Student: The target is a bacterial reverse transcriptase domain-containing protein, possibly just one domain of it: MTKASIDLQDLRRRIYVKAKAEPSWRFWGLYVHVCQMETLRATYEMAKENDGAPGIDGVTFEAIETQGVEALLEQLRGELIGRTYQPLPARRQEIPKDGGKVRVLSIPAIRDRVVEGALKLILEPVFEADFQPGSYG

The starting binder is a nanobody of 116 residues: QVQLQESGGGLVQAGGSLRLSCVASGRLYDTDLTVWFRQAPGKERKFVAAIWDDSTKYAESVKGRFTISRDNAKNTVHLQMNSLKPEDTAVYYCHSFAFLRGADYWGKGTQVTVSS

Folding the sequences together gives this model.
């Protein structure tokens, strides 16, 4: 439904403004925003909208919806805060193409799509604002 | 723990090309920020190019001549350097900012020398 809450949109705007104004800004402190339930929930909904095949863990969106989306997100948040989160290998799927070619898809687990999406939501504004990381000693 | 190794440096005439590679010993993610820096003798280390997800950024001095890219299958980031100038002579370093691990990693550097 909503891709991002008003509060999250405002946070992303403030990140963009600060990054634009301070090109050498150190952004390591943004990790706390990646861990927010609102951020994780937004990226889960975005991943569900794209509705891809399950990854190596075989977990589907249907299974997550049945068992509880908030429970998954709380588990992920705990792993991120505790620095114990480790992404699973992506599932490799070969799709035949014309002339004997093979197209290879790399399909992350849904839980890993959520985390990657959260990182993108928080960091994308920094990269779009002419940021130059670590250029100065 | 992730280690980075640069390769592809060497001696080349002005106007020539080189392709640098930065290979990671562990998995790199699209959300890791990988940056090439360079350091000429007696000078400060300077930003060259960066790649994050699908976005790239370049120092003004290399725009149009250098191209950064990522090969996810090989955990490698490349820097294609065309139309090289003597001013490009430097040790080139790759650097990865791994947000999920709360750490950053440097390669040991690779020498690029552009003769006039």
């Amino acid at each position: 439904m909503t891709k991002a809450s008003i509060d999250l949109q405002d946070l992303r705007r403030r990140i963009y403004v600060k990054a634009k104004a301070e090109p050498s800004w150190r952004f390591w402190g943004l990790y706390v925003h990646v861990c927010q339930m609102e951020t994780l929930r937004a990226t889960y909904e975005m991943a569900k909208e794209n509705d891809g095949a399950p990854g190596i863990d075989g977990v589907t969106f249907e299974a997550i919806e049945t068992q509880g989306v908030e429970a998954l997100l709380e588990q992920l948040r705990g792993e991120l805060i505790g620095r114990t989160y480790q992404p699973l290998p992506a599932r490799r799927q070969e799709i035949p193409k014309d002339g004997g070619k093979v197209r290879v898809l790399s399909i992350p687990a849904i839980r890993d799509r959520v985390v990657e999406g959260a990182l993108k939501l928080i960091l994308e504004p920094v990269f779009e604002a002419d940021f130059q990381p670590g250029s100065y000693g | 723990q992730v280690q980075l190794q640069e390769s592809g440096g060497g001696l080349v005439q002005a106007g020539g090309s080189l392709r640098l590679s930065c290979v990671a010993s562990g998995r790199l993610y699209d959300t890791d920020l990988t940056v090439w820096f360079r350091q000429a003798p007696g000078k400060e280390r300077k930003f060259v190019a960066a790649i994050w997800d699908d976005s790239t950024k370049y120092a003004e001095s290399v725009k149009g001549r250098f191209t950064i890219s990522r090969d996810n299958a090989k955990n490698t980031v490349h820097l294609q350097m065309n139309s090289l100038k003597p001013e490009d002579t430097a040790v080139y370093y790759c650097h990865s900012f791994a947000f999920l691990r709360g750490a950053d990693y440097w390669g040991k550097g690779t020498q690029v020398t552009v003769s006039s």

What does the site look like?

Tutor: It spans helices and loops. The target offers hydrophobic side chains, including Phe27, Trp28, Leu119, Leu123 and Phe127, alongside the charged Glu116, Lys120, Glu124 and Asp130. The nanobody meets them with its three binding loops, CDR1 to CDR3, while its framework touches a neighbouring loop. Numbering runs sequentially along each chain, without an antibody scheme. All the structures and binding effects we discuss are computed predictions, not measurements.

Student: The first step edits the binder with p.Leu33Thr+p.Ala103Asn. What happens?

Tutor: The pair is predicted to diminish binding greatly, so the starting design stays. Leu33 in CDR1 lies against target Phe27, Phe127 and Phe131, while Ala103 in CDR3 only grazes target Trp28. The variant cannot be placed reliably. A small, polar threonine probably suits that aromatic patch poorly, though the two edits are not separated.

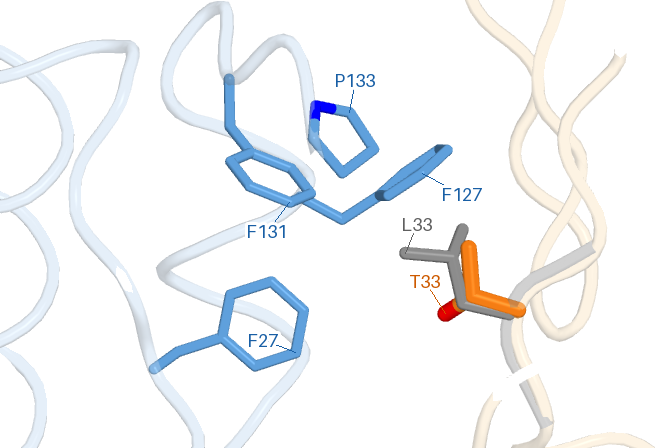
The p.Leu33Thr edit is overlaid on the earlier pose near target Phe27, Phe127 and Phe131, with the old side chain gray, the new one orange and target residues blue. The close-ups each come from a single predicted structure, whose polar contacts are dashed; a bond that most other predictions lack is treated as absent in the text.

Student: What about p.Thr34Ile+p.Lys57Leu?

Tutor: That variant is predicted to bind more weakly and is set aside. Thr34 in CDR1 has no consistent target contact. Lys57 in CDR2 rests on target Phe127, hydrogen-bonds to its backbone and forms a salt bridge with target Asp130. The new arrangement is uncertain, but leucine's side chain can make neither polar interaction, which may explain the loss.

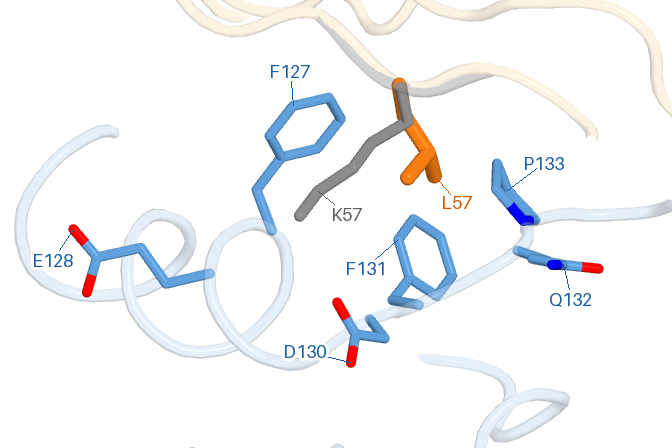
The p.Lys57Leu edit is overlaid on the earlier pose beside target Phe127, Glu128 and Asp130.

Student: How does p.Trp52Phe+p.Phe97Thr fare?

Tutor: It is predicted to boost binding, giving the best design so far. Both smaller residues keep their partners: Phe52 in CDR2 meets target Lys120, Leu123, Glu124 and Phe127, and Thr97 in CDR3 meets target Trp28. Elsewhere, binder Phe47 trades target Gln132 for Phe131, which binder Ala50 also reaches, and Lys57 gains a hydrogen bond to the target's Glu128 backbone. Less bulk may let the nanobody settle better, but neither edit can take sole credit.

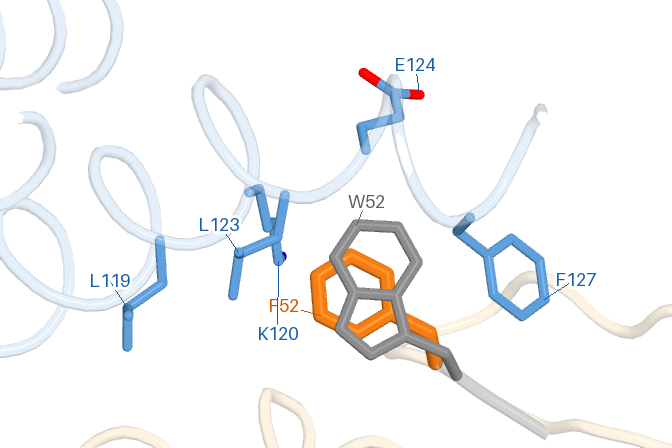
The p.Trp52Phe edit is shown with target Lys120, Leu123, Glu124 and Phe127.

Student: From there, what does p.Lys57Ile+p.Thr97Phe do?

Tutor: It is predicted to diminish binding sharply, and neither edit is kept. Lys57 lies against target Phe127, Glu128 and Phe131, making a hydrogen bond that isoleucine's side chain cannot supply. No dependable pose emerges for the variant. Since the starting design accommodates Phe97, losing the lysine is the likelier problem, although the reversal may contribute.

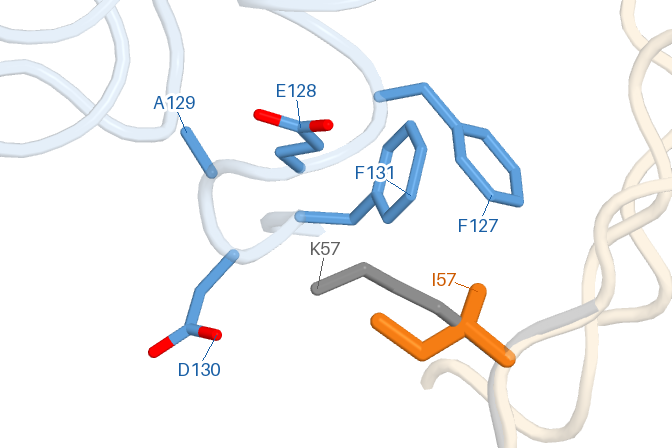
The p.Lys57Ile edit is overlaid on the earlier pose near target Phe127, Glu128 and Phe131.

Student: And p.Asp53Val on its own?

Tutor: This design is predicted to bind more tightly and becomes the best design so far. Asp53 in CDR2 forms a salt bridge with target Lys120, but also sits near the negative target Glu116. Valine still touches Lys120 and carries no charge. Relief from repulsion plausibly outweighs the lost bridge, so judge a charge by all its neighbours.

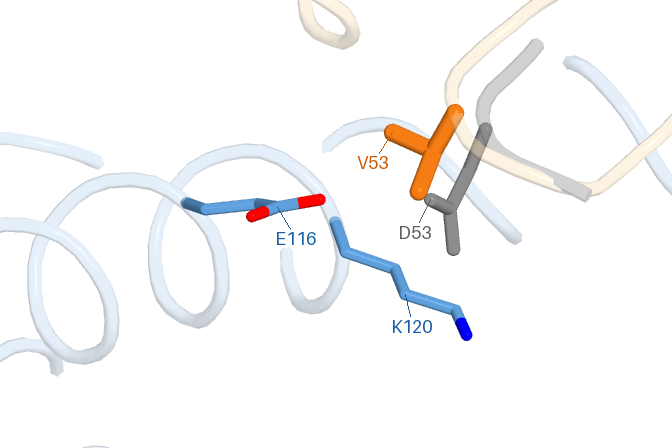
The p.Asp53Val edit is shown with target Glu116 and Lys120.

Student: What comes of p.Leu33Trp+p.Thr56Tyr?

Tutor: Together they are predicted to boost binding, and both carry forward. Leu33 at this stage touches target Phe27 and Phe127. Tryptophan keeps those and adds target Val126, Phe131 and Pro133, suggesting that its broad ring covers the hydrophobic patch more fully. Position 56 in CDR2 only brushes target Phe127 with either residue. Elsewhere, binder Phe52 picks up target Glu124 and binder Phe99 target Leu30, though binder Asp54 now approaches the like charge of Glu124.

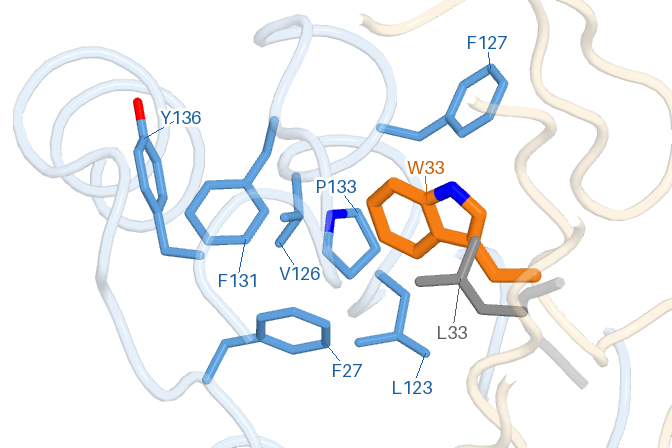
The p.Leu33Trp edit is shown among target Phe27, Val126, Phe127, Phe131 and Pro133.

Student: The next step is p.Tyr56Leu+p.Phe99Arg. What is the prediction?

Tutor: The variant is predicted to bind far more weakly and is dropped. Tyr56 is peripheral, but Phe99 in CDR3 nestles among target Phe27, Trp28, Leu30, Tyr31, Val34, Leu119 and Leu123. Burying a charged arginine in such oily surroundings is probably costly, though the variant has no trustworthy pose to confirm that.

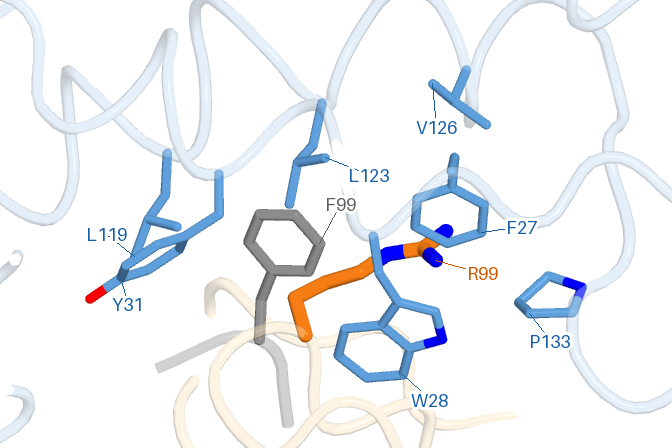
The p.Phe99Arg edit is overlaid on the earlier pose among target Phe27, Trp28, Tyr31, Leu119 and Leu123.

Student: What about p.Phe99Asp+p.Leu100Phe?

Tutor: This pair is predicted to diminish binding greatly, so the best design so far stands. Binder Phe99 and Leu100 both hydrogen-bond through their backbones to target Arg83, and Leu100 leans on target Tyr85 and Leu119. The new contacts are uncertain. Variants with either charge at 99 fare badly, consistent with a hydrophobic pocket, but the bulkier Phe100 could also interfere.

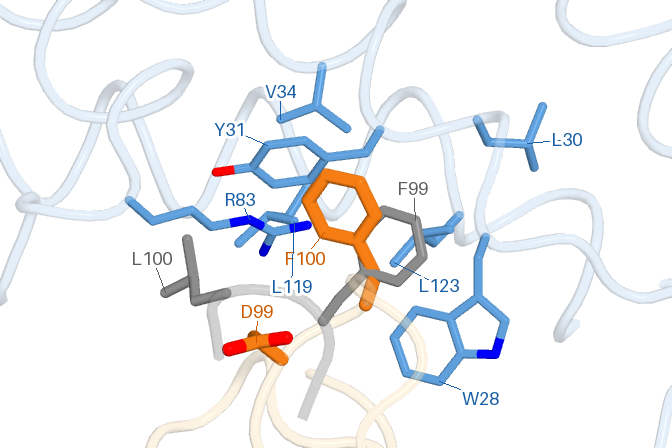
The p.Phe99Asp+p.Leu100Phe edits are overlaid on the earlier pose near target Trp28, Arg83, Leu119 and Leu123.

Student: What happens with p.Trp33Leu?

Tutor: The reversal is predicted to bind more weakly, so Trp33 stays. Leucine retains target Phe27 and Phe127 and reaches Tyr136, but gives up Val126, Phe131 and Pro133. Binder Arg27 also loses target Pro87 and Leu88, and binder Phe99 loses target Trp28. Because Tyr56 remains, this step isolates the benefit of tryptophan over leucine.

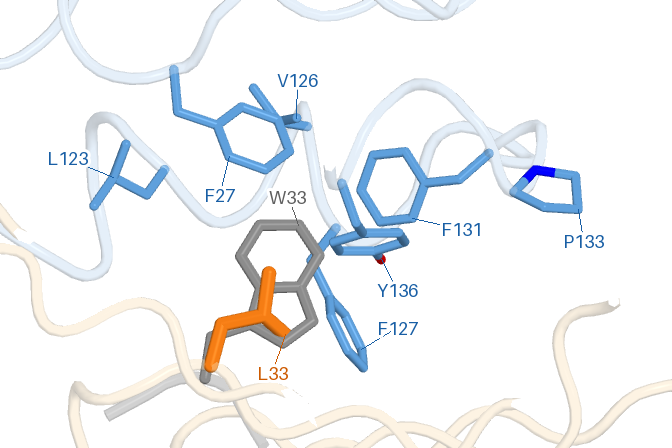
The p.Trp33Leu edit is shown with target Phe27, Val126, Phe127, Phe131, Pro133 and Tyr136.

Student: And p.Leu100Lys+p.Gly102Asp?

Tutor: These CDR3 edits are predicted to diminish binding severely and are discarded. Leu100 has hydrophobic partners in target Tyr85 and Leu119, whereas Gly102 just skims target Trp28 and Arg83. How the variant would sit is unclear. Lysine may bring charge onto a nonpolar surface, and replacing glycine may restrict the loop's shape.

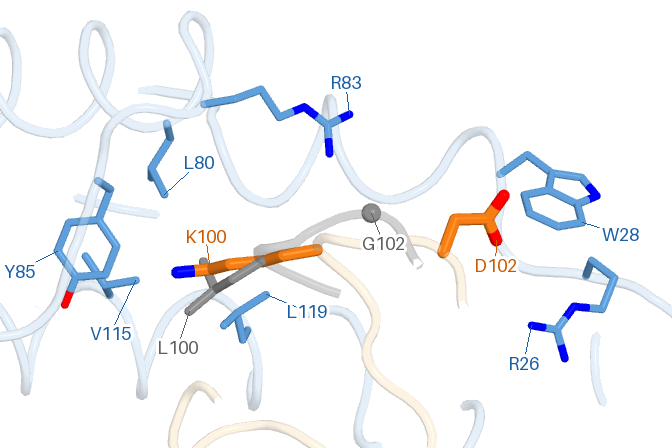
The p.Leu100Lys+p.Gly102Asp edits are shown with target Trp28, Arg83, Tyr85 and Leu119.

Student: How does p.Phe52Tyr compare?

Tutor: It is predicted to bind much more weakly, so Phe52 remains. Tyrosine gains a hydrogen bond to the target's Leu119 backbone and keeps Leu123 and Phe127, but loses Lys120 and Glu124. Binder Asp54 also moves clear of target Glu124's like charge. These contacts do not fully explain so large a loss. Perhaps the hydroxyl at the ring's tip forces an awkward fit; bulk alone seems unlikely, since the starting design accommodates tryptophan.

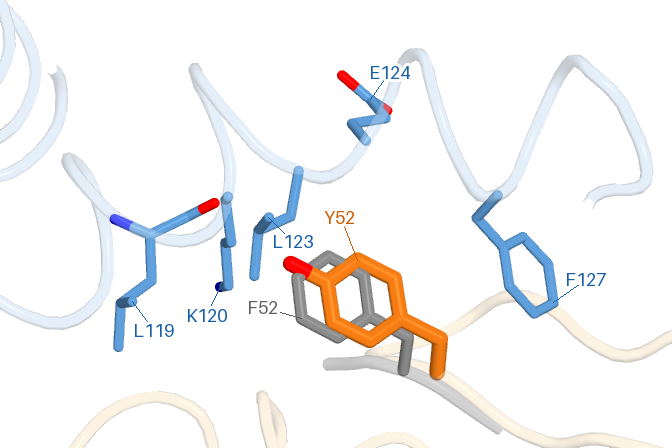
The p.Phe52Tyr edit is shown beside target Leu119, Lys120, Leu123, Glu124 and Phe127.

Student: What does p.Thr31Pro+p.Val35Leu do?

Tutor: Predicted binding is about the same, and these CDR1 edits are not adopted. Proline touches target Glu116 and Leu119 as threonine does, while Leu35 adds target Gln132 to valine's contact with Pro133. Binder Lys57 gains hydrogen bonds to the target backbone as binder Arg27 loses its own, so the changes may roughly cancel.

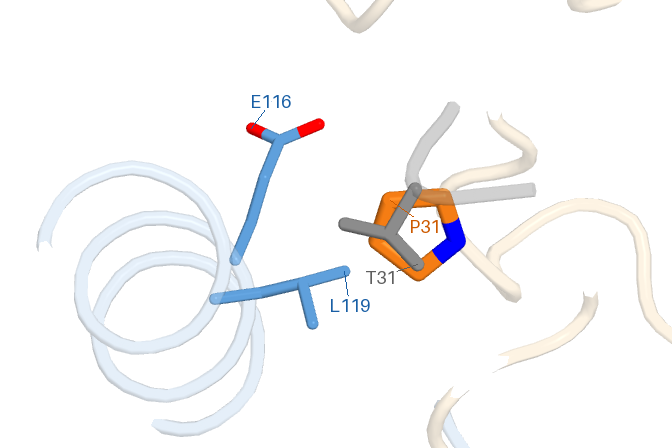
The p.Thr31Pro edit is shown with target Glu116 and Leu119.

Student: And the charge reversal p.Asp54Lys?

Tutor: It is predicted to leave binding essentially unchanged, so Asp54 stays. This CDR2 aspartate forms a salt bridge with target Lys120 while lying near the negative target Glu124. Lysine makes no lasting contact. An attraction and a repulsion disappear together, which plausibly evens out.

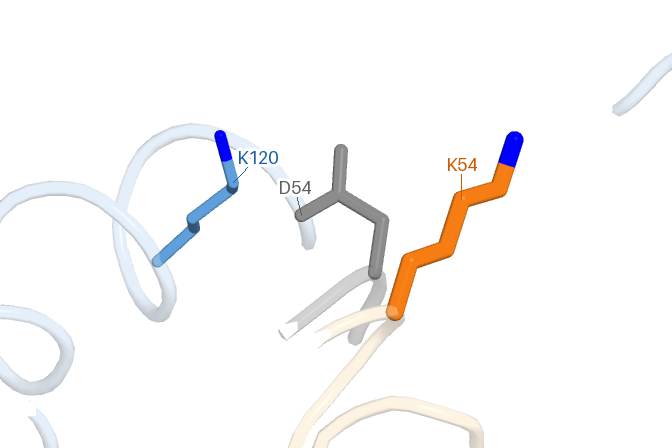
The p.Asp54Lys edit is shown near target Lys120.

Student: What follows from p.Thr97Glu+p.Ala103Glu?

Tutor: The variant is predicted to bind far more weakly and is not kept. Thr97 sits against target Phe27 and Trp28; glutamate exchanges both for a salt bridge with target Arg26. Position 103 loses its faint touch on Trp28, binder Phe99 loses its backbone hydrogen bond to target Arg83, and binder Arg27 no longer rests on target Pro87. The new bridge apparently cannot repay that disruption, though either edit may be responsible.

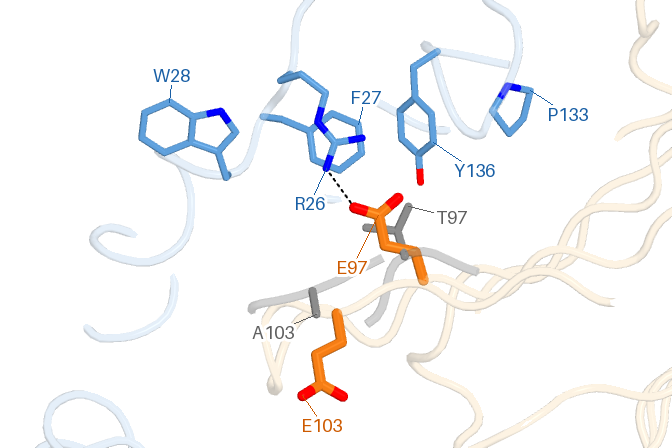
The p.Thr97Glu+p.Ala103Glu edits are shown with target Arg26, Phe27 and Trp28.

Student: What about p.Trp33Tyr+p.Phe52Asp?

Tutor: That is predicted to diminish binding greatly, leaving the best design so far unchanged. Binder Trp33 and Phe52 both touch target Phe127 and cover the surface around it. Tyrosine offers a smaller ring, and aspartate would put a negative charge near target Leu123 and Glu124. Either could hurt, but without a credible pose this remains inference.

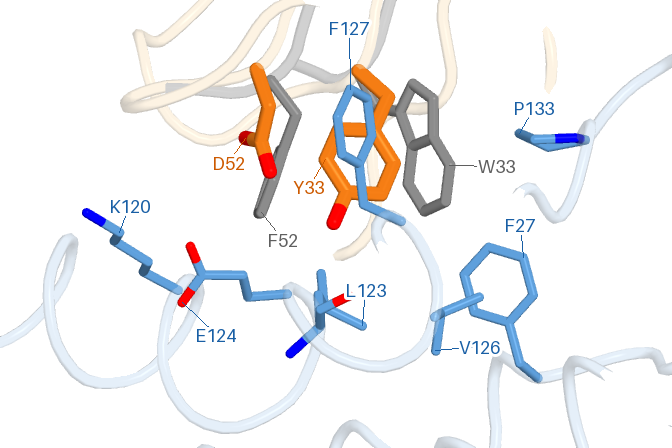
The p.Trp33Tyr+p.Phe52Asp edits are overlaid on the earlier pose near target Phe27, Leu123, Glu124 and Phe127.

Student: Which design comes out best overall?

Tutor: The one carrying p.Leu33Trp+p.Trp52Phe+p.Asp53Val+p.Thr56Tyr+p.Phe97Thr. It is predicted to bind far more tightly than the start, with moderate confidence in the modelled interface. Its sequence is: QVQLQESGGGLVQAGGSLRLSCVASGRLYDTDWTVWFRQAPGKERKFVAAIFVDSYKYAESVKGRFTISRDNAKNTVHLQMNSLKPEDTAVYYCHSTAFLRGADYWGKGTQVTVSS

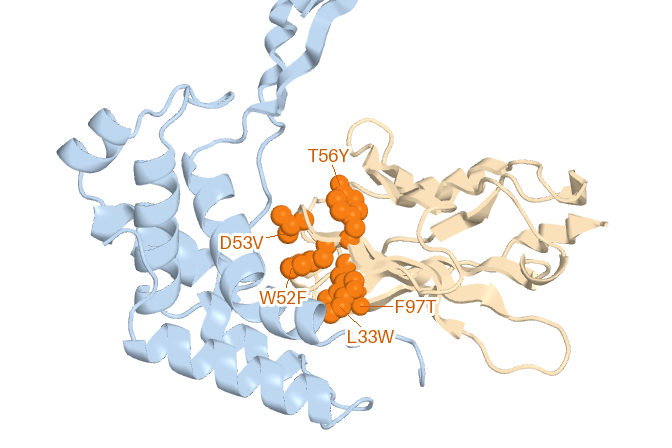
The whole final complex shows the target in pale blue and the binder in pale orange, with side chains that differ from the start as orange spheres.

Student: So what does this target want from a binder?

Tutor: The predictions favor well-fitted hydrophobic side chains at the core. Binder Trp33 spans the target's Phe27, Phe127 and Phe131 patch, and Phe52 lies along the target helix bearing Leu123; single edits support both choices. Paired edits suggest keeping Phe99 in its hydrophobic pocket and Leu100 beside target Tyr85, with both backbones bonded to target Arg83.

Around that core, they favor uncharged valine over aspartate at binder position 53 and, less certainly, a small neutral threonine at 97 and a hydrogen-bonding lysine at 57. Binder positions 31, 35 and 54 tolerate the replacements tried, and Tyr56 has no demonstrated benefit of its own.

The predictions argue against smaller residues at 33, tyrosine or aspartate at 52, aliphatic replacements at 57, and charges at 97, 99 or 100. Here, a new hydrogen bond or salt bridge is not expected to make up for lost packing.